Interviewer: A helical methionine stands out at this site on the bacterial thiol-disulfide oxidoreductase DCC, and our binder is a nanobody that sits against it.

The target sequence: MITVWYDAQCGLCSREINHYRRIAPAGIFHWRDVMASETELQQHGITVAQGLLALHARDDAGTIHQGVDAFILIWRQLKRWRLLAVLIALPGIRQAAGLAYRFFANWRFQKLTHCQVAAQQEKCD

The starting nanobody: QLQLVESGGGLVQAGGSMRLSCAASRNITNLVTGWHRQAPGKQRELVAKIFYRLLLYADSVKGRFTISRDNTKNTVYLQMNSLKVEDTAVYYCAALDDAYDLEYWGQGTQVTVSS

A model of the two together, with the target as the first chain:
């Protein structure tokens, strides 16, 4: 079972994840809202702010993947998306996609109010 | 569509306490909710926000005001202690749905702190 933690309050993120939920084979994924999963994320050393910033996924072996690597993990399980996972995982392409994702993720994080509240709370903790 | 209705405002002596309530017409679990206030002749300012366990307070109210939320009652609360005359304002309940960039406001409730 692959567990995926996503930001359900981000319109773009949730629409993309809902597409994957619709096409995924039954019983492969456990889809979790970051805001409902604080305790579970903390057990992996992931703060709520970190979970809102980037997609995180845990594979069957218990390894945590984040960002582009989490998307690659998901795409490998989806028949039509498997080729994309192979292509994005290639050296050079993976690094470029990772940079692009970090840039987009930071931009999105700065625009969303719930992300900013989480960031401020983390500073005070 | 979300409707927010504030209650609990009124007149209170300086140093006193007051609790505001904001009743929402639907579930607010996934919304960033909070309170803003507008004193006469001033700009509306943030007082406090709450989202799940995450809290944010304006510096001017830290330690005196406490925001809380009961999602089963769709209600946001603001407990105001050690009130000062400068806390006199119209207090507005607000809710933000970040998923759809939608912002909702209540009608406001007057809080007057007398010396």
């Amino acid at each position: 079972m692959i567990t995926v933690w996503y930001d359900a309050q981000c319109g773009l993120c949730s629409r993309e994840i809902n597409h994957y939920r619709r096409i995924a084979p039954a019983g492969i994924f456990h889809w979790r809202d970051v805001m409902a999963s604080e305790t579970e994320l903390q057990q992996h050393g992931i703060t709520v702010a970190q979970g809102l910033l980037a997609l995180h996924a845990r594979d069957d072996a218990g390894t945590i993947h984040q960002g582009v690597d989490a998307f690659i993990l998901i795409w490998r399980q989806l028949k039509r998306w498997r080729l994309l996972a192979v292509l994005i995982a290639l050296p050079g392409i993976r690094q470029a996609a990772g940079l692009a994702y970090r840039f987009f993720a930071n931009w999105r994080f700065q625009k969303l109010t719930h992300c900013q509240v989480a960031a401020q709370q983390e500073k005070c903790d | 569509q979300l409707q927010l209705v504030e209650s609990g405002g009124g007149l209170v002596q300086a140093g006193g306490s007051m609790r505001l309530s904001c009743a929402a017409s639907r579930n607010i679990t996934n919304l960033v909710t909070g309170w803003h206030r507008q004193a006469p002749g001033k700009q509306r300012e943030l007082v406090a926000k709450i989202f799940y366990r995450l809290l944010l307070y304006a510096d001017s109210v830290k330690g005196r005001f406490t925001i809380s939320r009961d999602n089963t009652k769709n209600t946001v609360y603001l407990q105001m202690n050690s009130l000062k005359v400068e806390d006199t304002a119209v207090y507005y309940c607000a809710a933000l749905d970040d998923a759809y960039d939608l912002e909702y406001w209540g009608q406001g409730t007057q809080v007057t702190v007398s010396s």

How do they meet?

Designer: All structures and outcomes here are computed predictions, not measurements. That methionine, the target's Met35, faces the nanobody's CDR2 loop, while CDR1 and CDR3 reach the target's Gln9, Thr113 and His114. Edits are always in the nanobody, and numbering is sequential along each chain, with no antibody scheme.

Interviewer: The first step takes leucine 54 to phenylalanine and leucine 55 to threonine. Leu54 touches the target's Met35, Ala118 and Gln121, and Leu55's backbone hydrogen-bonds to Gln121. How does binding change?

Designer: Predicted binding improves, making this the incumbent, the design that further edits build on. Phe54 additionally reaches the target's Val48 and Val117, and Thr55 adds a side-chain hydrogen bond to Gln121. The larger ring may fill a hydrophobic patch better, though either edit could be responsible.

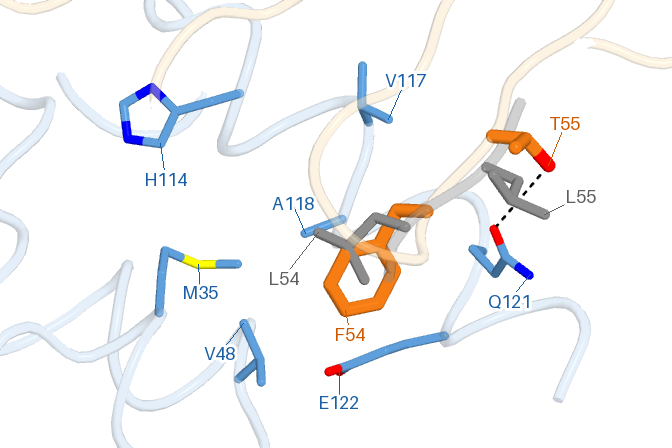
Leucine 54 to phenylalanine and leucine 55 to threonine, with old side chains gray, new ones orange, and target residues, including Met35, Val48 and Gln121, blue. Dashes in these pictures mark polar contacts in a single prediction; the discussion ignores those that don't recur across predictions.

Interviewer: Val32 rests against the target's Thr113 and His114, and Leu56 against its Gln120. Could valine 32 to asparagine with leucine 56 to valine weaken the interaction?

Designer: Yes, it is predicted to weaken greatly, so both are dropped. No reliable binding arrangement emerges. A polar amide at 32 or a shorter side chain at 56 might spoil the packing.

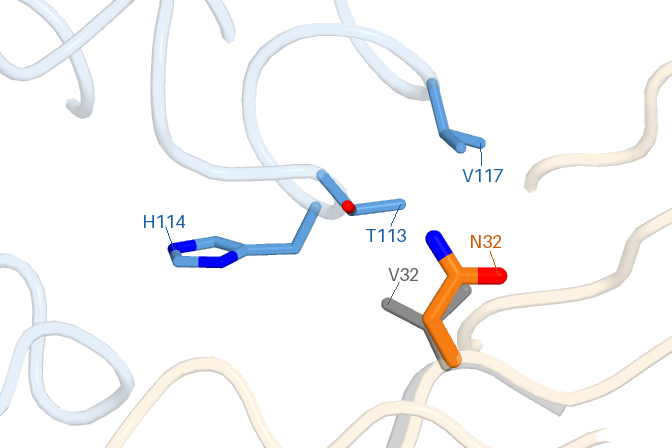
Valine 32 to asparagine, beside the target's Thr113, His114 and Val117.

Interviewer: Next come phenylalanine 54 to tyrosine, in that hydrophobic patch, and alanine 99 to proline. Ala99 touches the target's Gln9, and their backbones hydrogen-bond. Is the effect positive, negative or null?

Designer: Strongly negative in the prediction, with no trustworthy placement of the nanobody. Proline restricts the backbone and lacks an amide hydrogen, so it may disrupt the Gln9 pairing, but the tyrosine could contribute.

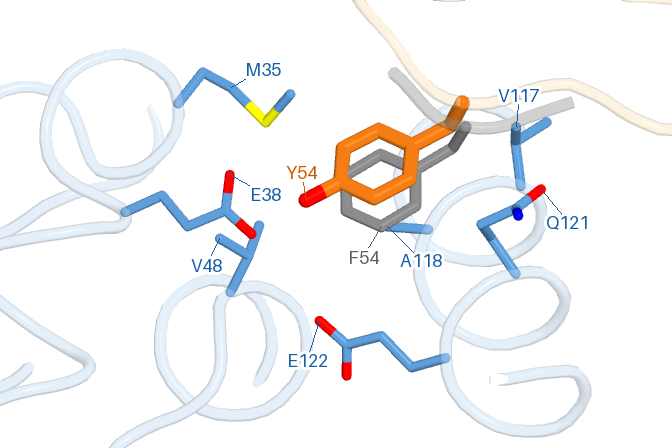
Phenylalanine 54 to tyrosine, among the target's Met35, Glu38 and Val48.

Interviewer: Tyr52 lies against the target's Met35. Is tyrosine 52 to leucine favorable?

Designer: No, it is predicted to be very unfavorable, and the modelled complex becomes uncertain. This edit comes alone, which suggests that hydrophobicity is insufficient here: the methionine may need the particular shape of tyrosine's flat ring.

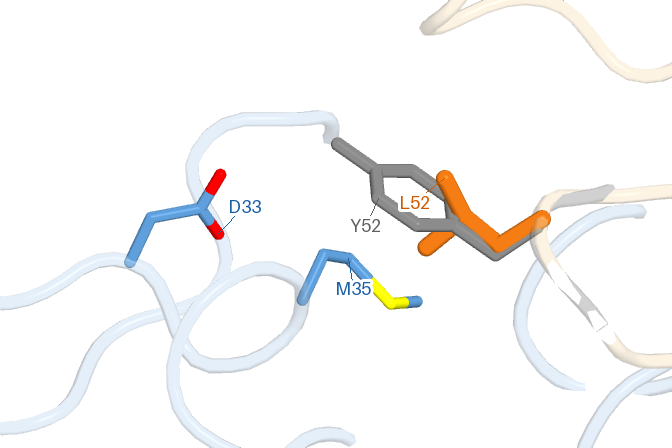
Tyrosine 52 to leucine, near the target's Asp33 and Met35.

Interviewer: How is binding affected by asparagine 30 to histidine, threonine 55 to leucine and leucine 96 to threonine? Asn30 touches and hydrogen-bonds to the target's Gln9, Thr55 bonds to its Gln121, and Leu96 touches its Thr113.

Designer: Positively, by prediction, and all three enter the incumbent. His30 still bonds to Gln9, Leu55 keeps only the backbone bond to Gln121, and Thr96 still meets Thr113. These contacts don't explain the gain.

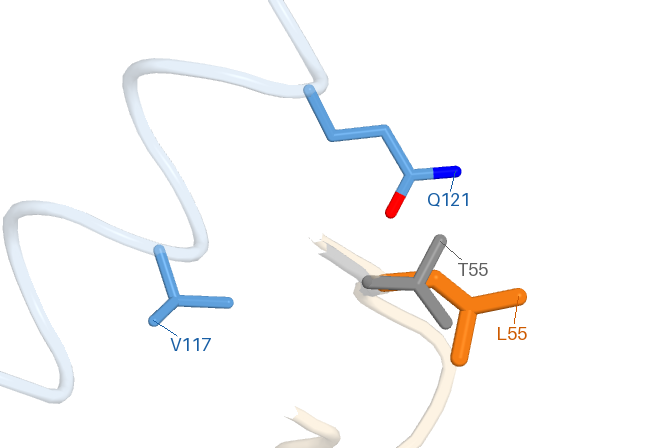
Threonine 55 to leucine, beside the target's Val117 and Gln121.

Interviewer: His30, Tyr52 and Thr96 meet the target's Gln9, Met35 and Thr113, respectively. What do histidine 30 to threonine, tyrosine 52 to tryptophan and threonine 96 to histidine do?

Designer: They sharply erode predicted binding. Thr30 only grazes Gln9, while Trp52 and His96 keep their partners. The lost hydrogen bond or the bulkier rings could be at fault.

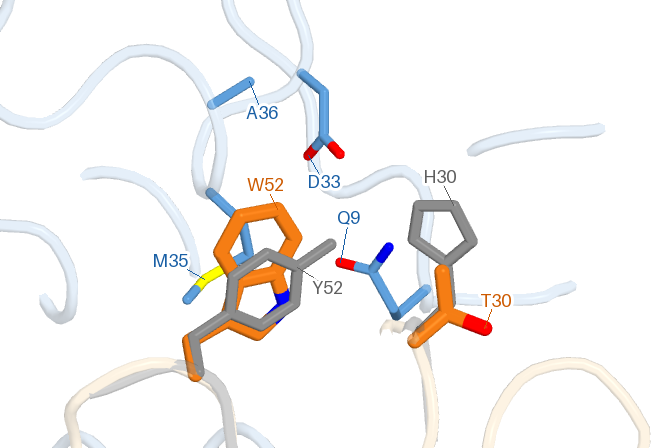
Tyrosine 52 to tryptophan and histidine 30 to threonine, with the target's Gln9 and Met35.

Interviewer: Could lysine 49 to asparagine, phenylalanine 54 to methionine and aspartate 98 to serine weaken things? Lys49 touches the target's Thr113 and Val117, and Phe54 covers the hydrophobic patch. Asp98 lies along the target's Leu112 to His114, hydrogen-bonding to the backbone of Thr113 and His114 and to the histidine's side chain.

Designer: Yes, a large loss is expected, and no dependable complex appears. Serine is probably too short to reproduce aspartate's hydrogen bonds, although the other edits may also cost packing.

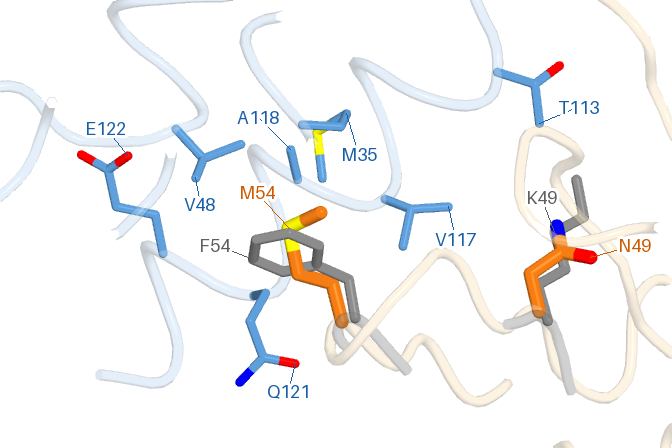
Phenylalanine 54 to methionine and lysine 49 to asparagine, with the target's Met35, Thr113 and Val117.

Interviewer: Take histidine 30 to asparagine and alanine 99 to glutamine, both at contacts with the target's Gln9, plus phenylalanine 54 to tyrosine in the patch. Positive, negative or null?

Designer: Essentially null for predicted affinity, so the incumbent stays. Asn30 packs and bonds with Gln9, Tyr54 adds a hydrogen bond to the target's Glu38, and Gln99 adds one to its Ser14. New hydrogen bonds may merely repay the cost of taking polar groups out of water.

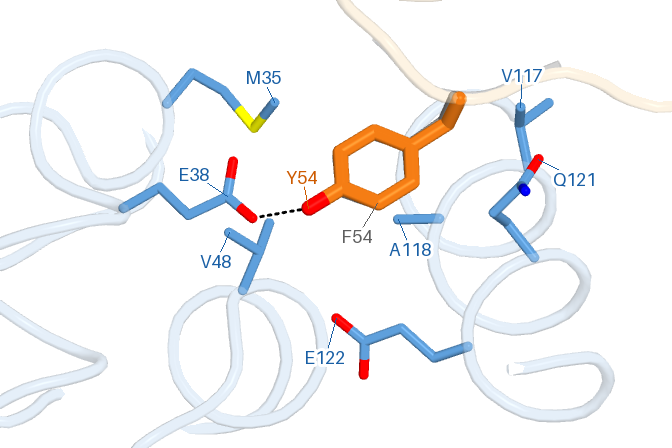
Phenylalanine 54 to tyrosine, near the target's Met35, Glu38 and Gln121.

Interviewer: Is alanine 99 to tyrosine favorable on its own? The alanine contacts only the target's Gln9.

Designer: Yes, the prediction is favorable, and Tyr99 joins the incumbent. It keeps the backbone bond and packing with Gln9 and extends over the target's Gly11 and Ser14. Glycine has no side chain, which plausibly leaves room for a broad ring to lie against the helix.

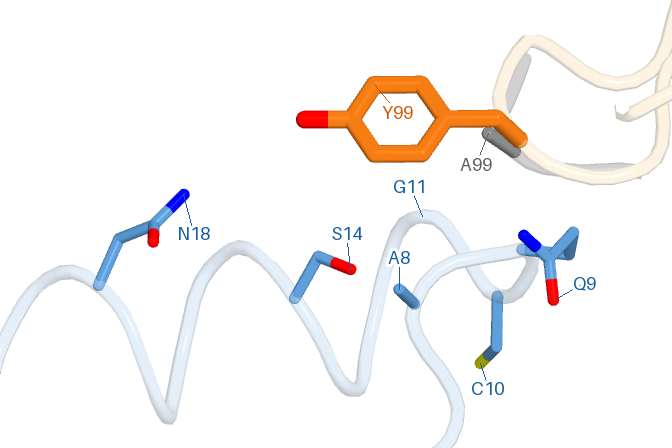
Alanine 99 to tyrosine, with the target's Gln9, Gly11 and Ser14.

Interviewer: His30 now only brushes the target's Gln9, while Phe54 and Tyr99 cover their patches. How is binding affected by histidine 30 to asparagine, phenylalanine 54 to tyrosine and tyrosine 99 to leucine?

Designer: Negatively, as modelled. Asn30 touches Gln9 and Tyr54 bonds to the target's Glu38, but Leu99 loses Gly11 and Ser14. That lost coverage is a likely cause, since the other two edits also appear in the neutral step.

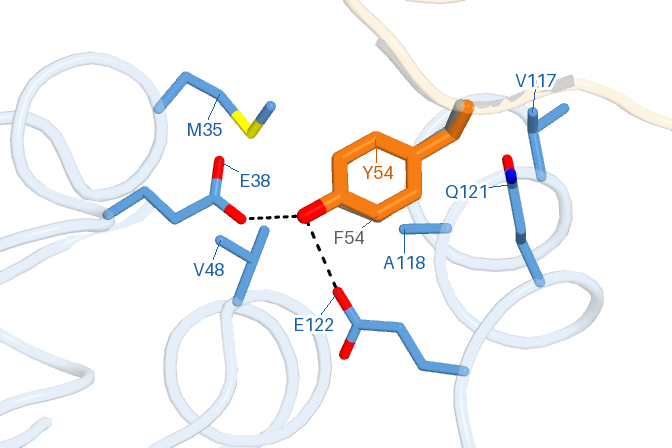
Phenylalanine 54 to tyrosine, beside the target's Glu38, Val48 and Val117.

Interviewer: Arg53 packs and forms a salt bridge with the target's Glu38, and Leu55's backbone bonds to its Gln121. What do arginine 53 to asparagine and leucine 55 to lysine do?

Designer: They reduce predicted binding. Lys55 keeps the backbone bond, but Asn53 offers Glu38 only a hydrogen bond, and the nanobody's Leu56 leaves the target's Val117. Losing the charge pair probably matters.

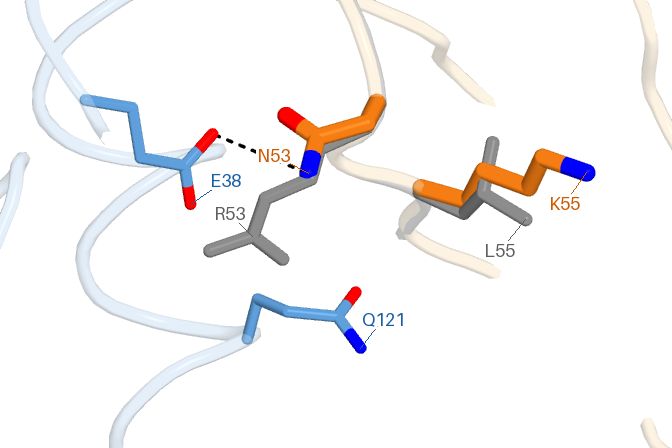
Arginine 53 to asparagine and leucine 55 to lysine, with the target's Glu38 and Gln121.

Interviewer: Could tyrosine 52 to tryptophan and tyrosine 99 to glutamate weaken the interaction? The first tyrosine touches the target's Met35, the second its Gln9, Gly11 and Ser14.

Designer: Yes, severely, according to the prediction. Trp52 adds the target's Ala36, but Glu99 retains only the backbone bond, and the nanobody's Phe54 and Leu56 both lose the target's Val117. Lost ring packing at 99 or a shift caused by tryptophan's bulk could explain it.

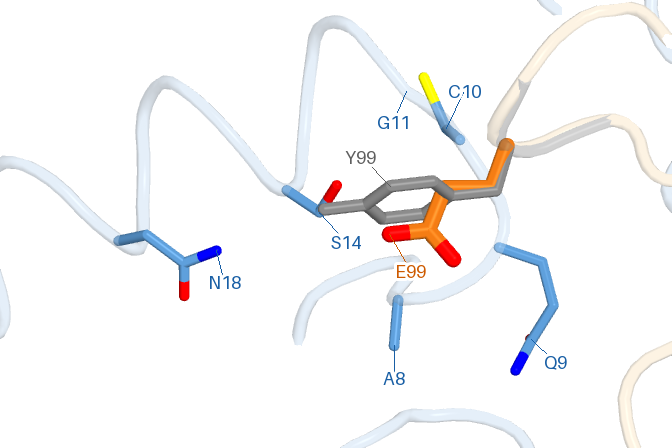
Tyrosine 99 to glutamate, near the target's Gln9, Gly11 and Ser14.

Interviewer: Phe51 touches the target's Gln9, Met35 and His114. Is phenylalanine 51 to threonine positive, negative or null?

Designer: Strongly negative for computed affinity. Thr51 touches only the target's Val117, which the nanobody's Phe54 and Leu56 lose, and Arg53 stops packing against the target's Glu38. A new salt bridge from the nanobody's Asp101 to the target's Lys111 doesn't compensate. The ring seems to seat the interface by bridging separate stretches of the target.

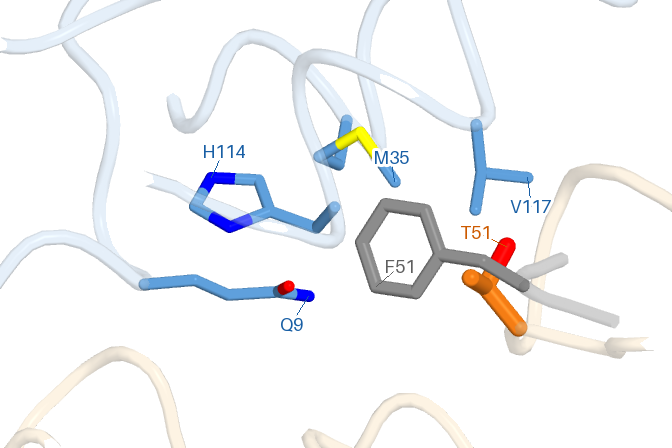
Phenylalanine 51 to threonine, among the target's Gln9, Met35, His114 and Val117.

Interviewer: Is phenylalanine 54 to tyrosine with tyrosine 99 to asparagine favorable? The old rings cover the target's hydrophobic patch and its surface around Gly11.

Designer: No, it is predicted to be highly unfavorable. Tyr54 bonds to the target's Glu38. Asn99 bonds to the backbone of its Ala8 and Gln9 and touches Gly11, but loses packing with Gln9 and Ser14, while Leu56 loses the target's Val117. Hydrogen bonds appear to be a poor substitute for that coverage.

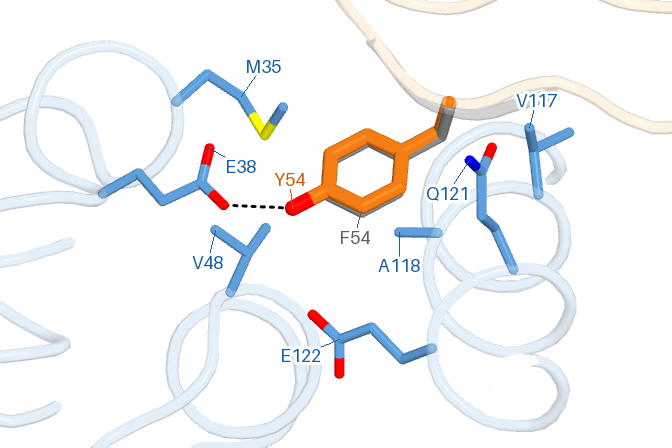
Phenylalanine 54 to tyrosine, with the target's Glu38, Val117 and Ala118.

Interviewer: How is binding affected by arginine 53 to proline, at the salt bridge to the target's Glu38, and phenylalanine 54 to tryptophan, in the neighboring patch?

Designer: Very negatively, by prediction, with no credible docked structure. Proline removes the charge and may distort CDR2, and tryptophan may be too large.

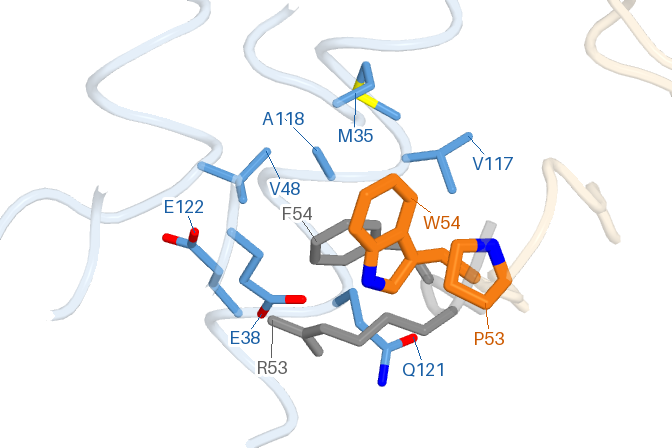
Phenylalanine 54 to tryptophan and arginine 53 to proline, near the target's Met35 and Glu38.

Interviewer: Tyr52 and Phe54 both touch the target's Met35. What do tyrosine 52 to leucine and phenylalanine 54 to tyrosine do?

Designer: They greatly erode modelled binding. Leu52 still touches Met35 and Tyr54 bonds to the target's Glu38, but the nanobody's Arg53 loses its packing there. Leucine is the likelier cause, given its large penalty alone.

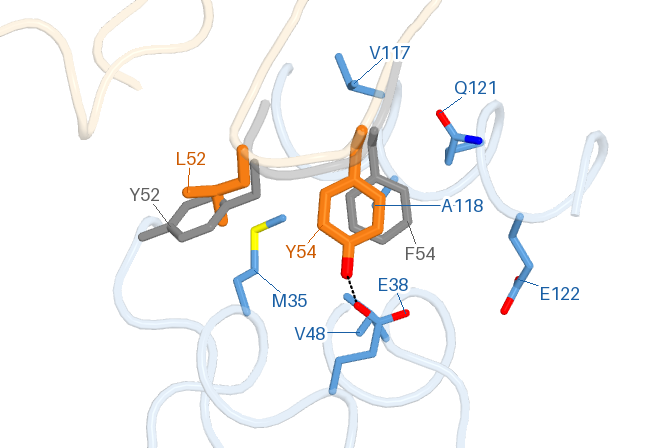
Phenylalanine 54 to tyrosine and tyrosine 52 to leucine, beside the target's Met35 and Glu38.

Interviewer: Could phenylalanine 54 to tyrosine, leucine 55 to threonine and tyrosine 99 to proline weaken the interaction? The old residues engage the target's hydrophobic patch, Gln121 and the stretch from Gln9 to Ser14, respectively.

Designer: Yes, a steep loss is predicted, and the nanobody's position becomes uncertain. Both variants with proline at 99 behave this way, suggesting a backbone problem, though neither isolates it.

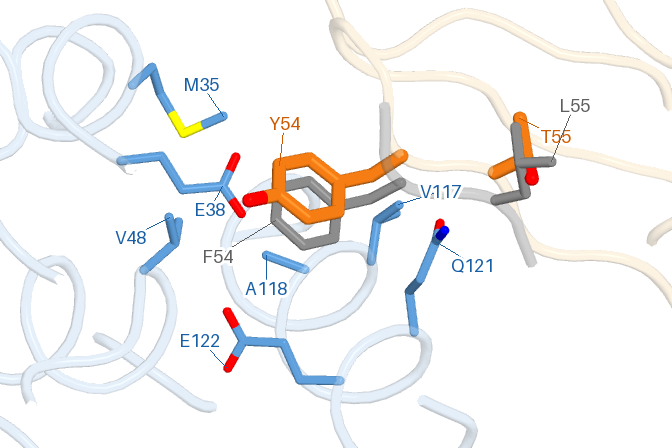
Phenylalanine 54 to tyrosine and leucine 55 to threonine, with the target's Met35 and Gln121.

Interviewer: Which design ranks highest overall?

Designer: The incumbent carrying asparagine 30 to histidine, leucine 54 to phenylalanine, leucine 96 to threonine and alanine 99 to tyrosine. Its predicted binding is far better than the start's, and its interface is modelled with confidence.

Its sequence: QLQLVESGGGLVQAGGSMRLSCAASRNITHLVTGWHRQAPGKQRELVAKIFYRFLLYADSVKGRFTISRDNTKNTVYLQMNSLKVEDTAVYYCAATDDYYDLEYWGQGTQVTVSS

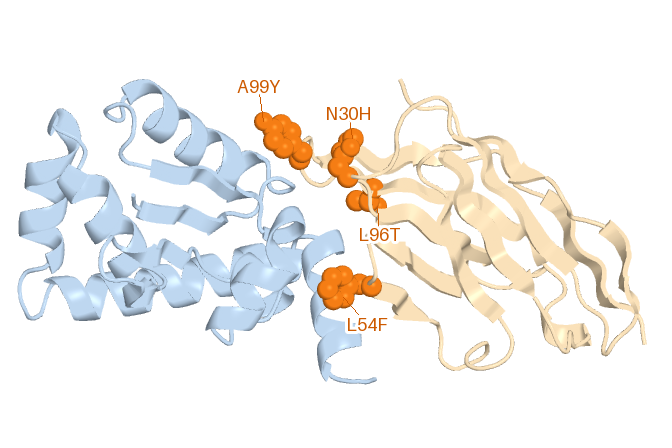
The whole final complex, target pale blue and nanobody pale orange, with side chains that differ from the start as orange spheres.

Interviewer: What does this target want from a binder?

Designer: The predictions favor aromatic rings around the target's Met35: phenylalanine at nanobody position 51, tyrosine at 52 and phenylalanine at 54. They also favor tyrosine at 99, paired by its backbone with the target's Gln9 and covering Gly11 and Ser14. Single edits support 51, 52 and 99. Combined edits give less direct support to Phe54, to a positive Arg53 opposite the target's Glu38, and to Asp98 and a small hydrophobic Val32 against its Thr113 and His114.

They argue against replacing the rings at 51, 52 or 99 with smaller side chains, and designs with proline at 53 or 99, or tryptophan at 52 or 54, all fare badly. Above all, they favor keeping broad, well-fitted packing over trading it for extra hydrogen bonds.